# Side-chain changes in a nanobody against an SCO5918 family protein

The target, an SCO5918 family protein from Streptomycetaceae: MRCVIAGVAFDLTKDGVVAAMKGVKAEPATGVYVIVGRGHYPVKQVGEVVTGQDRRDFTATEVARAMTRLGFTVRDAAAEAAARELTPLEAASAMLGTPMSA

The starting binder, a nanobody (VHH): EVQLLESGGGEVQPGGSLRLSCAASGFTFSTYRMSWYRQAPGKQREWVSTILKSGITGYAESVKGRFTISRDNAKNTLYLQMSSLRAEDTAVYYCAAVDEATVRGSINSPRAYDYWGQGTLVTVKP

Predicted structure:
């Protein structure tokens, strides 16, 4: 699958990303992260390892879209934490797309 | 001593194909990021393609779908298979290398590479 990251076209596969992340220690995942095997990797770390690009040269969104297209689970630790602080009704409303005060 | 030696350049008609090779010595080839660059007369050196230690490949927009980068770690050799060649592909082609453990810079920045070959000329003539 061809993915554009930092203005460069990469030929990526799910197996290729798994292989590239093998042996990589996960940084703390406090925002958007990718599940690769048993590891929860910040999306920016995945982008850096997989493409060899500087983190400043790409966005988290570019990498998250690429990882999702490849079939990886992408989550947002901050959004998950915020959702836990809502009442059950407020959490249900947020999941249905109704705006909520935090 | 690190050496990079390109070969396989020559004259070819438009639409033709060539395969470039870069023979590497003096370092652990399998741990290095390898790239092809090219420089036409009067122009700046232009990034063409990169193959990472992991085997992941990236291509410049101008060559994607026509060029294929590959490596043979057992033979310490980098390749560039070029097809559907055009006059604008005429240039000296350079092999470049950097250790991924020490690299500072993105794959398409020439300053990121520590070692360079002397180049091989590709001429596409009508």
């Amino acid at each position: 699958m061809r993915c554009v990251i930092a203005g460069v076209a990469f030929d990526l596969t799910k197996d290729g990303v798994v292989a590239a992340m093998k042996g990589v220690k996960a940084e703390p995942a406090t925002g958007v992260y990718v599940i690769v095997g048993r590891g929860h990797y910040p999306v920016k770390q995945v982008g850096e390892v997989v493409t060899g690009q500087d983190r400043r040269d790409f966005t988290a969104t570019e990498v998250a879209r690429a990882m999702t297209r490849l079939g990886f689970t992408v989550r947002d630790a901050a959004a998950e934490a915020a959702a836990r602080e809502l009442t059950p009704l407020e959490a249900a409303s947020a999941m249905l797309g109704t705006p909520m005060s935090a | 001593e690190v050496q990079l030696l390109e070969s396989g350049g020559g004259e070819v008609q438009p639409g033709g194909s060539l395969r470039l090779s870069c023979a590497a010595s003096g370092f652990t080839f399998s741990t290095y990021r390898m790239s092809w660059y090219r420089q036409a007369p009067g122009k700046q050196r232009e990034w063409v393609s990169t193959i990472l230690k992991s085997g992941i490949t990236g291509y410049a927009e101008s060559v994607k779908g026509r060029f294929t980068i590959s490596r043979d770690n057992a033979k310490n050799t980098l390749y560039l298979q070029m097809s559907s060649l055009r006059a604008e592909d005429t240039a000296v082609y350079y092999c470049a290398a950097v250790d991924e453990a020490t690299v500072r810079g993105s794959i398409n920045s020439p300053r990121a590479y520590d070692y360079w070959g002397q180049g091989t000329l590709v001429t596409v003539k009508p």

The site combines a target strand, running from Val8 to Leu12, with helical residues including Ala20, Val50, Thr51 and Asp57, and a loop formed by Gly52, Gln53 and Asp54. The nanobody's CDR2 pairs with the strand through backbone hydrogen bonds and leans against the helices, while its CDR3 meets the loop. Numbering is sequential along each chain and follows no antibody scheme.

All structures and binding effects here come from computer models, not from measurements. Each mutant is made from the best nanobody so far, the incumbent, and compared with it.

## Isoleucine in place of Leu52

Leu52, in CDR2, rests against target Thr51. The predicted outcome of putting isoleucine here is a loss of binding.

Isoleucine keeps that contact and also reaches target Val50, so touching more residues need not mean fitting better. Its branch sits closer to the backbone than leucine's, which may suit this space less well. The starting design remains the incumbent.

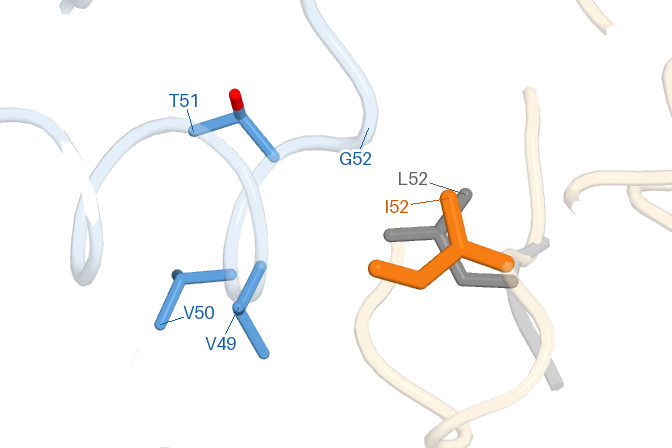
Isoleucine (orange) in place of Leu52 (gray), with target Val49, Val50, Thr51 and Gly52 in blue. Throughout, dashed lines are the polar contacts of just the one model drawn; the discussion ignores those that don't recur across predictions.

## Phenylalanine in place of Ser54

Ser54, also in CDR2, lies against Ala20 on a target helix. All told, the phenylalanine mutant is predicted to bind far more weakly.

The complex cannot be modelled reliably, so there are no new contacts to read. A plausible explanation is that a bulky ring cannot fit where the small serine approaches the helix.

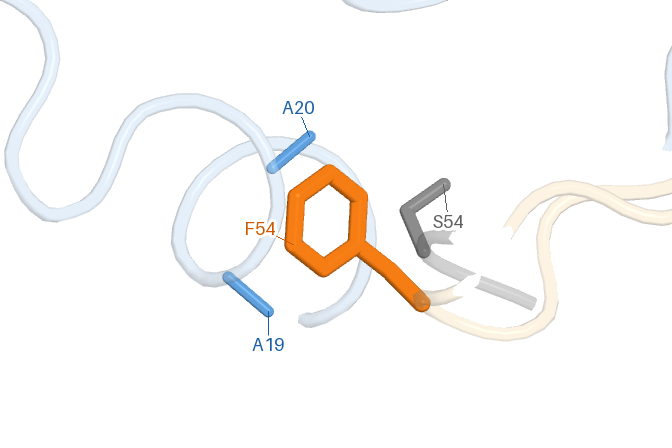
Phenylalanine in place of Ser54, beside target Ala19 and Ala20.

## Alanine in place of Thr57, glutamate in place of Pro110

Thr57 in CDR2 shares a backbone hydrogen bond with target Asp11, whereas Pro110 in CDR3 has no consistent contact with the target. When alanine and glutamate are introduced together, predicted binding improves.

Ala57 keeps the backbone bond, which needs no particular side-chain group, and Glu110 finds no lasting partner on the target. The contacts do not explain the gain, and neither change can take the credit alone. Both are carried forward in the new incumbent.

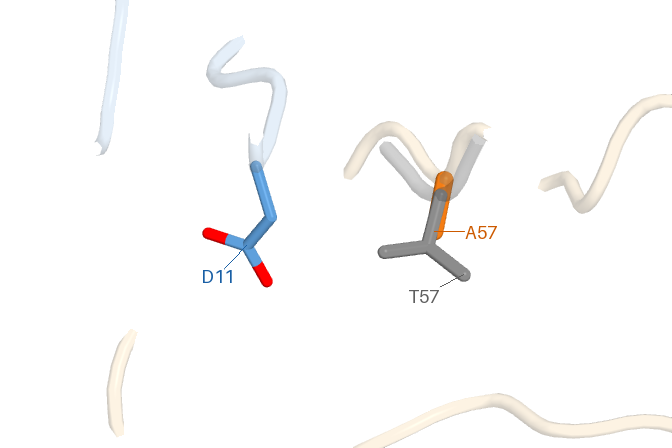
Alanine in place of Thr57, next to target Asp11.

## Valine in place of Ser54, phenylalanine in place of Tyr59

In CDR2, Ser54 touches target Ala20, and Tyr59 bonds backbone to backbone with target Ala9. The computed outcome of this pair of changes is weaker engagement of the target.

Val54 and Phe59 preserve both contacts. Extra bulk at position 54 or the missing hydroxyl at position 59 could be responsible, but this mutant cannot separate them.

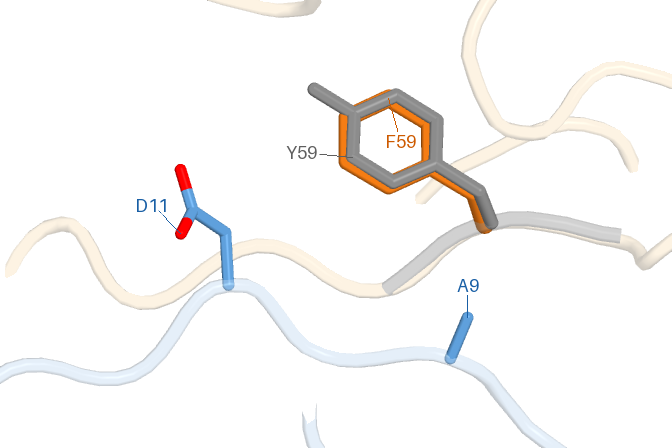
Phenylalanine in place of Tyr59, with target Ala9 and Asp11.

## Phenylalanine in place of Ile107

Ile107 in CDR3 nestles among target Phe10, Gly52 and Gln53, and its backbone hydrogen-bonds to that glutamine. Overall, the phenylalanine mutant is expected to bind much more weakly.

The ring touches target Val8, Phe10 and Gln53, but the glycine contact and the hydrogen bond disappear. The larger side chain probably pushes CDR3 out of its close fit with the target loop.

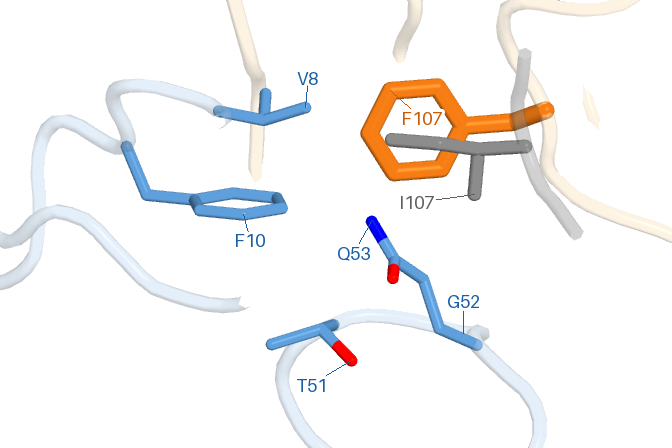
Phenylalanine in place of Ile107, among target Val8, Phe10, Thr51, Gly52 and Gln53.

## Lysine in place of Arg33, arginine in place of Ala57

In the incumbent, Arg33 of CDR1 lies against target Gly52 and hydrogen-bonds to its backbone, while Ala57 pairs with the backbone of target Asp11. When both changes are introduced, modelled binding is greatly weakened.

Lys33 keeps the hydrogen bond but loses the close packing, and Arg57 keeps the backbone pairing. In CDR3, Val103 gains a contact with target Asp54, and the Ser106 backbone gains a bond to target Asp57. Losing arginine's flat guanidinium group at position 33 may outweigh these gains, though the added bulk and charge at position 57 could also matter.

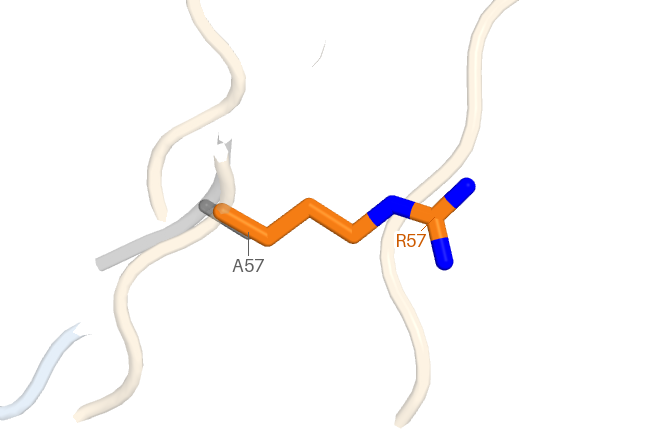
Arginine in place of Ala57, with no target residue near enough to be drawn.

## Leucine in place of Arg33

Here Arg33, the CDR1 partner of target Gly52, is changed alone. The predicted outcome of leucine at this position is a large loss of binding.

No dependable arrangement of the two proteins emerges. Leucine is shorter than arginine and its side chain cannot donate a hydrogen bond, so it presumably leaves the target backbone without a useful partner.

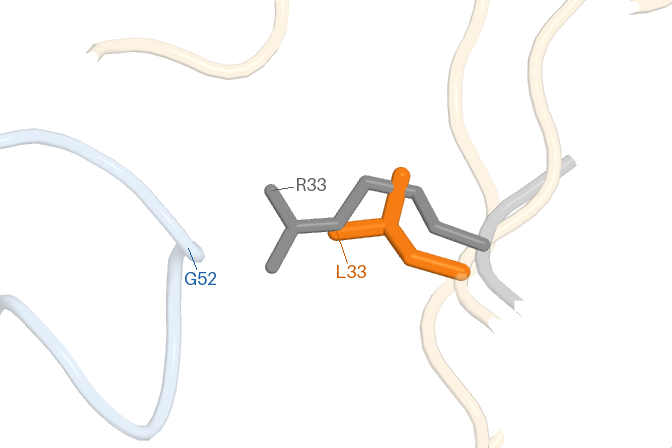
Leucine in place of Arg33, near target Gly52.

## Phenylalanine in place of Leu52, methionine in place of Tyr59

The incumbent's Leu52 touches target Thr51 and Gly52, and its Tyr59 pairs with the backbone of target Ala9. All told, this double mutant is computed to bind more weakly.

Phe52 adds a contact with target Phe10, and Met59 keeps the backbone pairing. Binder Ser54 now reaches target Ala19, and binder Ile56 reaches target Gly16 and Val17. However, hydrogen bonds are lost from binder Arg33, Ser106 and Ile107 to target Gly52, Asp57 and Gln53, respectively. Together the changes seem to shift the nanobody, trading polar bonds for less useful packing.

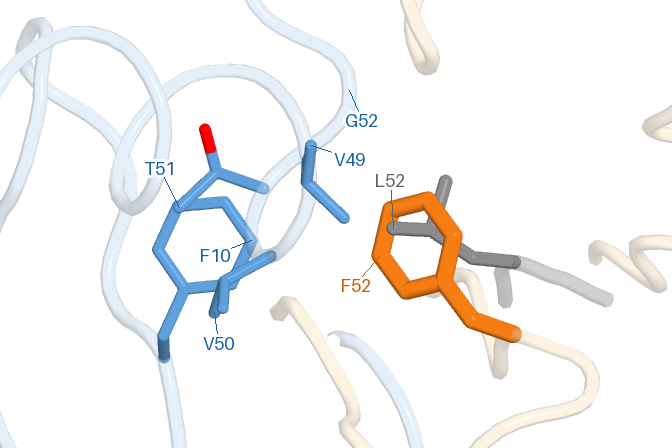
Phenylalanine in place of Leu52, with target Phe10, Val49, Val50, Thr51 and Gly52.

## Alanine in place of Val98

Val98 sits at the base of CDR3 and makes no persistent contact with the target. When alanine is introduced here, predicted binding is improved.

Ala98 makes no such contact either, so the interface offers no direct explanation. A smaller side chain might let CDR3 settle more comfortably. The mutant becomes the incumbent, carrying Ala98 along with Ala57 and Glu110.

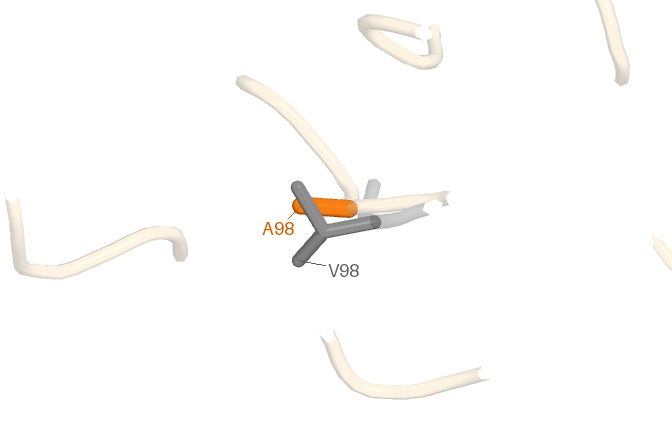
Alanine in place of Val98, with no target residue close enough to show.

## Alanines in place of Gly105 and Ser106

In CDR3, Gly105 only grazes target Gly52. Its neighbour Ser106 rests against target Gln53 and hydrogen-bonds to target Asp57 and the backbone of target Asp54. The expected outcome of the two alanines is a large loss of binding.

Ala105 still grazes the glycine, but Ala106 loses the hydrogen bonds and only brushes the glutamine. Binder Leu52 also parts from target Gly52. Removing the serine hydroxyl is a likely cause, although losing glycine's flexibility may contribute.

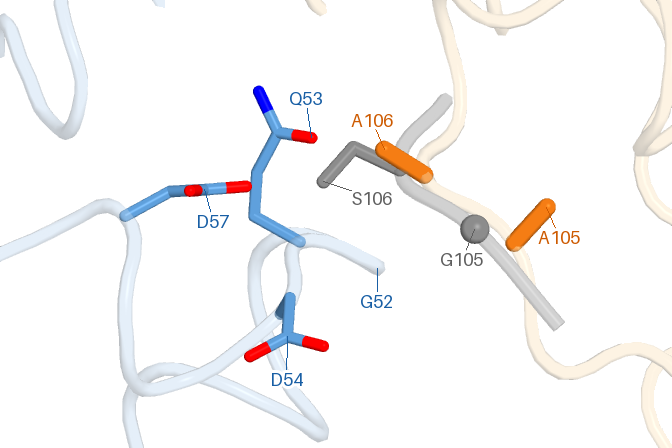
Alanines in place of Gly105 and Ser106, with target Gly52, Gln53, Asp54 and Asp57.

## Lysine in place of Leu52

Leu52 offers a nonpolar surface to target Thr51 and Gly52. On balance, the lysine mutant is predicted to bind far more weakly.

Lys52 lies against target Val50 and Thr51, while binder Arg33 loses its bond to target Gly52 and binder Ser106 its bond to target Asp57. A charge is probably costly in this uncharged patch, and it may also repel the nearby Arg33.

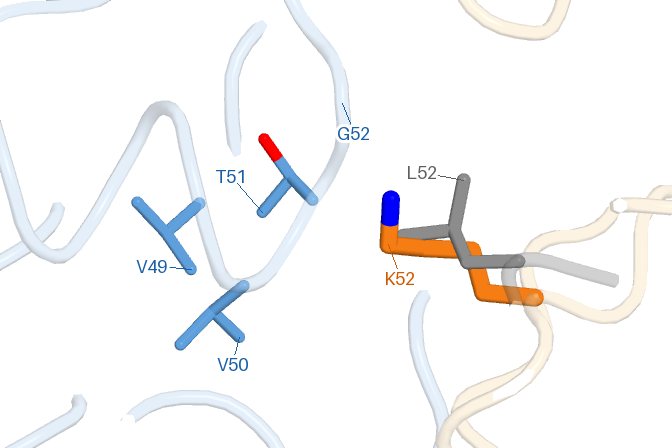
Lysine in place of Leu52, beside target Val49, Val50, Thr51 and Gly52.

## Threonine in place of Asn108

Asn108 in CDR3 makes only glancing contact with target Val8 and Gln53. When threonine takes its place, modelled binding is weakened.

Thr108 brushes only the valine. Binder Ser106 also loses its contact with target Gln53, and binder Ile107 its backbone bond to the same residue. This suggests that asparagine helps hold its neighbours in position.

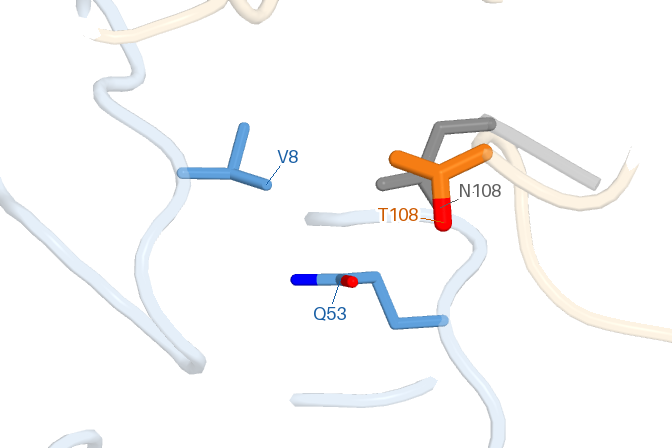
Threonine in place of Asn108, with target Val8 and Gln53.

## Tyrosine in place of Arg33

Arg33 donates a hydrogen bond to the backbone of target Gly52. The computed outcome of changing it to tyrosine is a steep drop in binding.

The nanobody's placement becomes too uncertain to assign contacts. Tyrosine can also donate a hydrogen bond, but its rigid, uncharged ring probably cannot reproduce arginine's geometry.

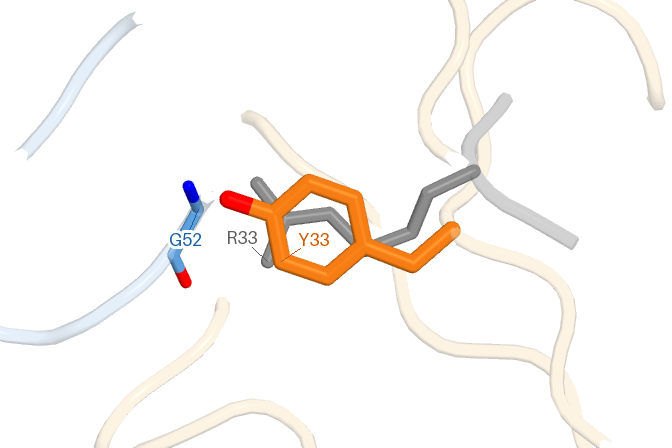
Tyrosine in place of Arg33, near target Gly52.

## Asparagine in place of Ser106

Ser106 touches target Gln53 and bonds to target Asp57 and the backbone of target Asp54. All told, the asparagine mutant is predicted to bind more strongly.

Asn106 has the same partners, so the contacts alone do not explain the gain. Its longer amide side chain may reach them with better geometry, while preserving the bonding that alanine cannot supply. Asn106 joins Ala57, Ala98 and Glu110 in the new incumbent.

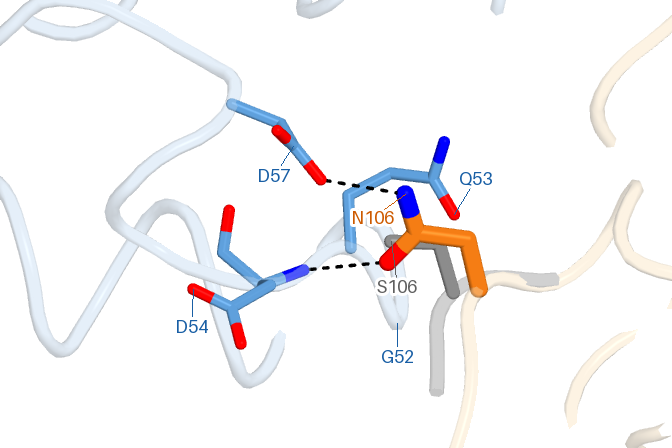
Asparagine in place of Ser106, with target Gly52, Gln53, Asp54 and Asp57.

## Phenylalanine in place of Arg33

The new incumbent retains the bond from Arg33 to the backbone of target Gly52. When phenylalanine is introduced here, predicted binding falls sharply.

The model yields no trustworthy complex. As with leucine, the loss of both the charge and the hydrogen-bond donor is a likely cause.

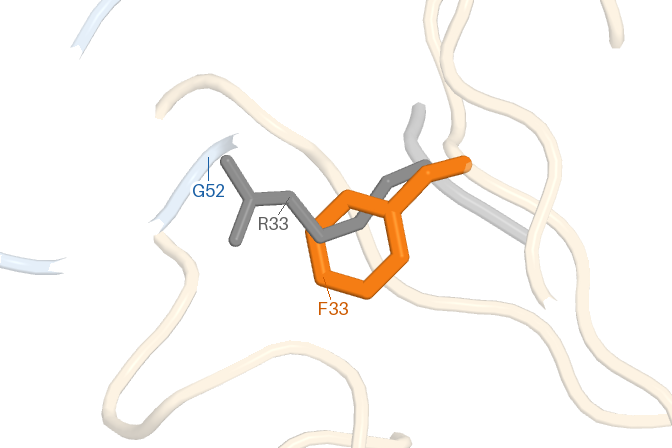
Phenylalanine in place of Arg33, near target Gly52.

## Asparagine in place of Arg33

This change puts a short, neutral amide where Arg33 reaches across to target Gly52. The expected outcome for engagement of the target is a large loss.

Asn33 makes no sustained contact with the target. Polarity alone appears insufficient, and the results at this position suggest a need for arginine's length and its guanidinium group together.

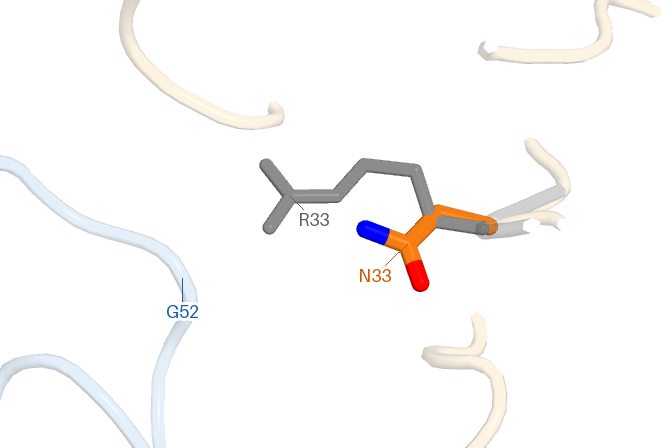
Asparagine in place of Arg33, with target Gly52.

## Glutamate in place of Ser54, valine in place of Ile107

Ser54 meets target Ala20, while Ile107 fits against target Phe10, Gly52 and Gln53. Overall, this double mutant is modelled as binding more weakly.

Glu54 still touches the alanine. Val107 keeps the other contacts and the backbone bond to target Gln53, but no longer presses against that residue. Valine may underfill the space that phenylalanine seems to overfill, though the larger, charged glutamate could equally account for the loss.

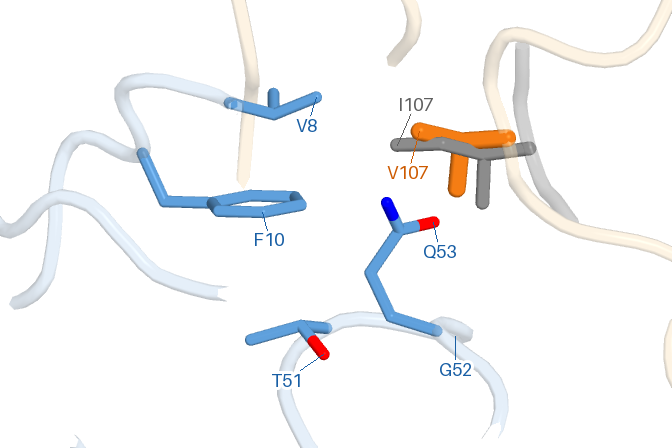
Valine in place of Ile107, among target Val8, Phe10, Thr51, Gly52 and Gln53.

## Valine in place of Asn108

Asn108 lightly touches target Val8 and Gln53. When valine is introduced into the incumbent, computed binding is greatly weakened.

Val108 skims only target Val8, and binder Asn106 loses its bond to the backbone of target Asp54. Valine and threonine both branch next to the backbone, which may distort CDR3, and valine also lacks any polar group to stand in for the amide.

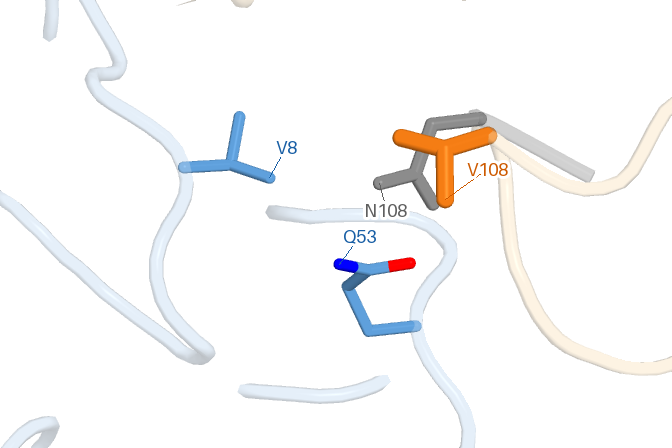
Valine in place of Asn108, with target Val8 and Gln53.

## Leucine in place of Ser54

Ser54 sits close against target Ala20. The predicted outcome of leucine here is a loss of binding.

Despite its size, Leu54 makes only faint contact with target Ala19 and Ala20. Every mutant with a larger residue at this position fares worse, which is consistent with limited room beside the helix. The incumbent stands.

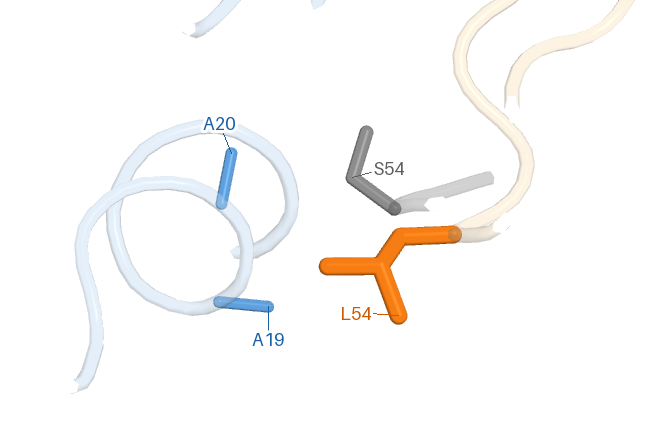
Leucine in place of Ser54, beside target Ala19 and Ala20.

## The resulting design

The best nanobody overall: EVQLLESGGGEVQPGGSLRLSCAASGFTFSTYRMSWYRQAPGKQREWVSTILKSGIAGYAESVKGRFTISRDNAKNTLYLQMSSLRAEDTAVYYCAAADEATVRGNINSERAYDYWGQGTLVTVKP

It carries alanine in place of Thr57, alanine in place of Val98, asparagine in place of Ser106 and glutamate in place of Pro110. It is predicted to bind far better than the starting design, and its interface is modelled with confidence.

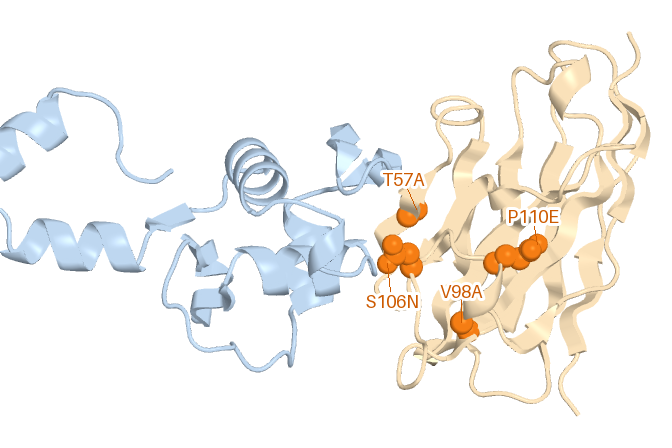
The whole final complex, with the target pale blue, the nanobody pale orange and the side chains that differ from the start as orange spheres.

## What this target wants from a binder

The predictions favor a CDR2 whose backbone, at positions 57 and 59, pairs with target Asp11 and Ala9. Nonpolar side chains surround this pairing: binder Trp47 meets target Val8, binder Ile56 meets target Leu12 and Val50, and binder Leu52 meets target Thr51. Leucine is the best of the residues tried at position 52, and the small serine is best at position 54.

At the target loop, the predictions favor well-placed hydrogen bonds. Binder Arg33 reaches the backbone of target Gly52, and binder Asn106 bridges target Asp54 and Asp57. Binder Ile107 supplies a medium-sized nonpolar side chain against target Phe10 and the loop. Positions with little or no direct contact count too, with alanine preferred at binder position 98 and asparagine at 108.

In the binder, the predictions argue against replacing Arg33, enlarging Ser54, putting a positive charge at position 52, an aromatic ring at 107 or a β-branched residue at 108, and changing both 105 and 106 to alanine. They also caution against gaining packing at the expense of the hydrogen bonds around the target loop.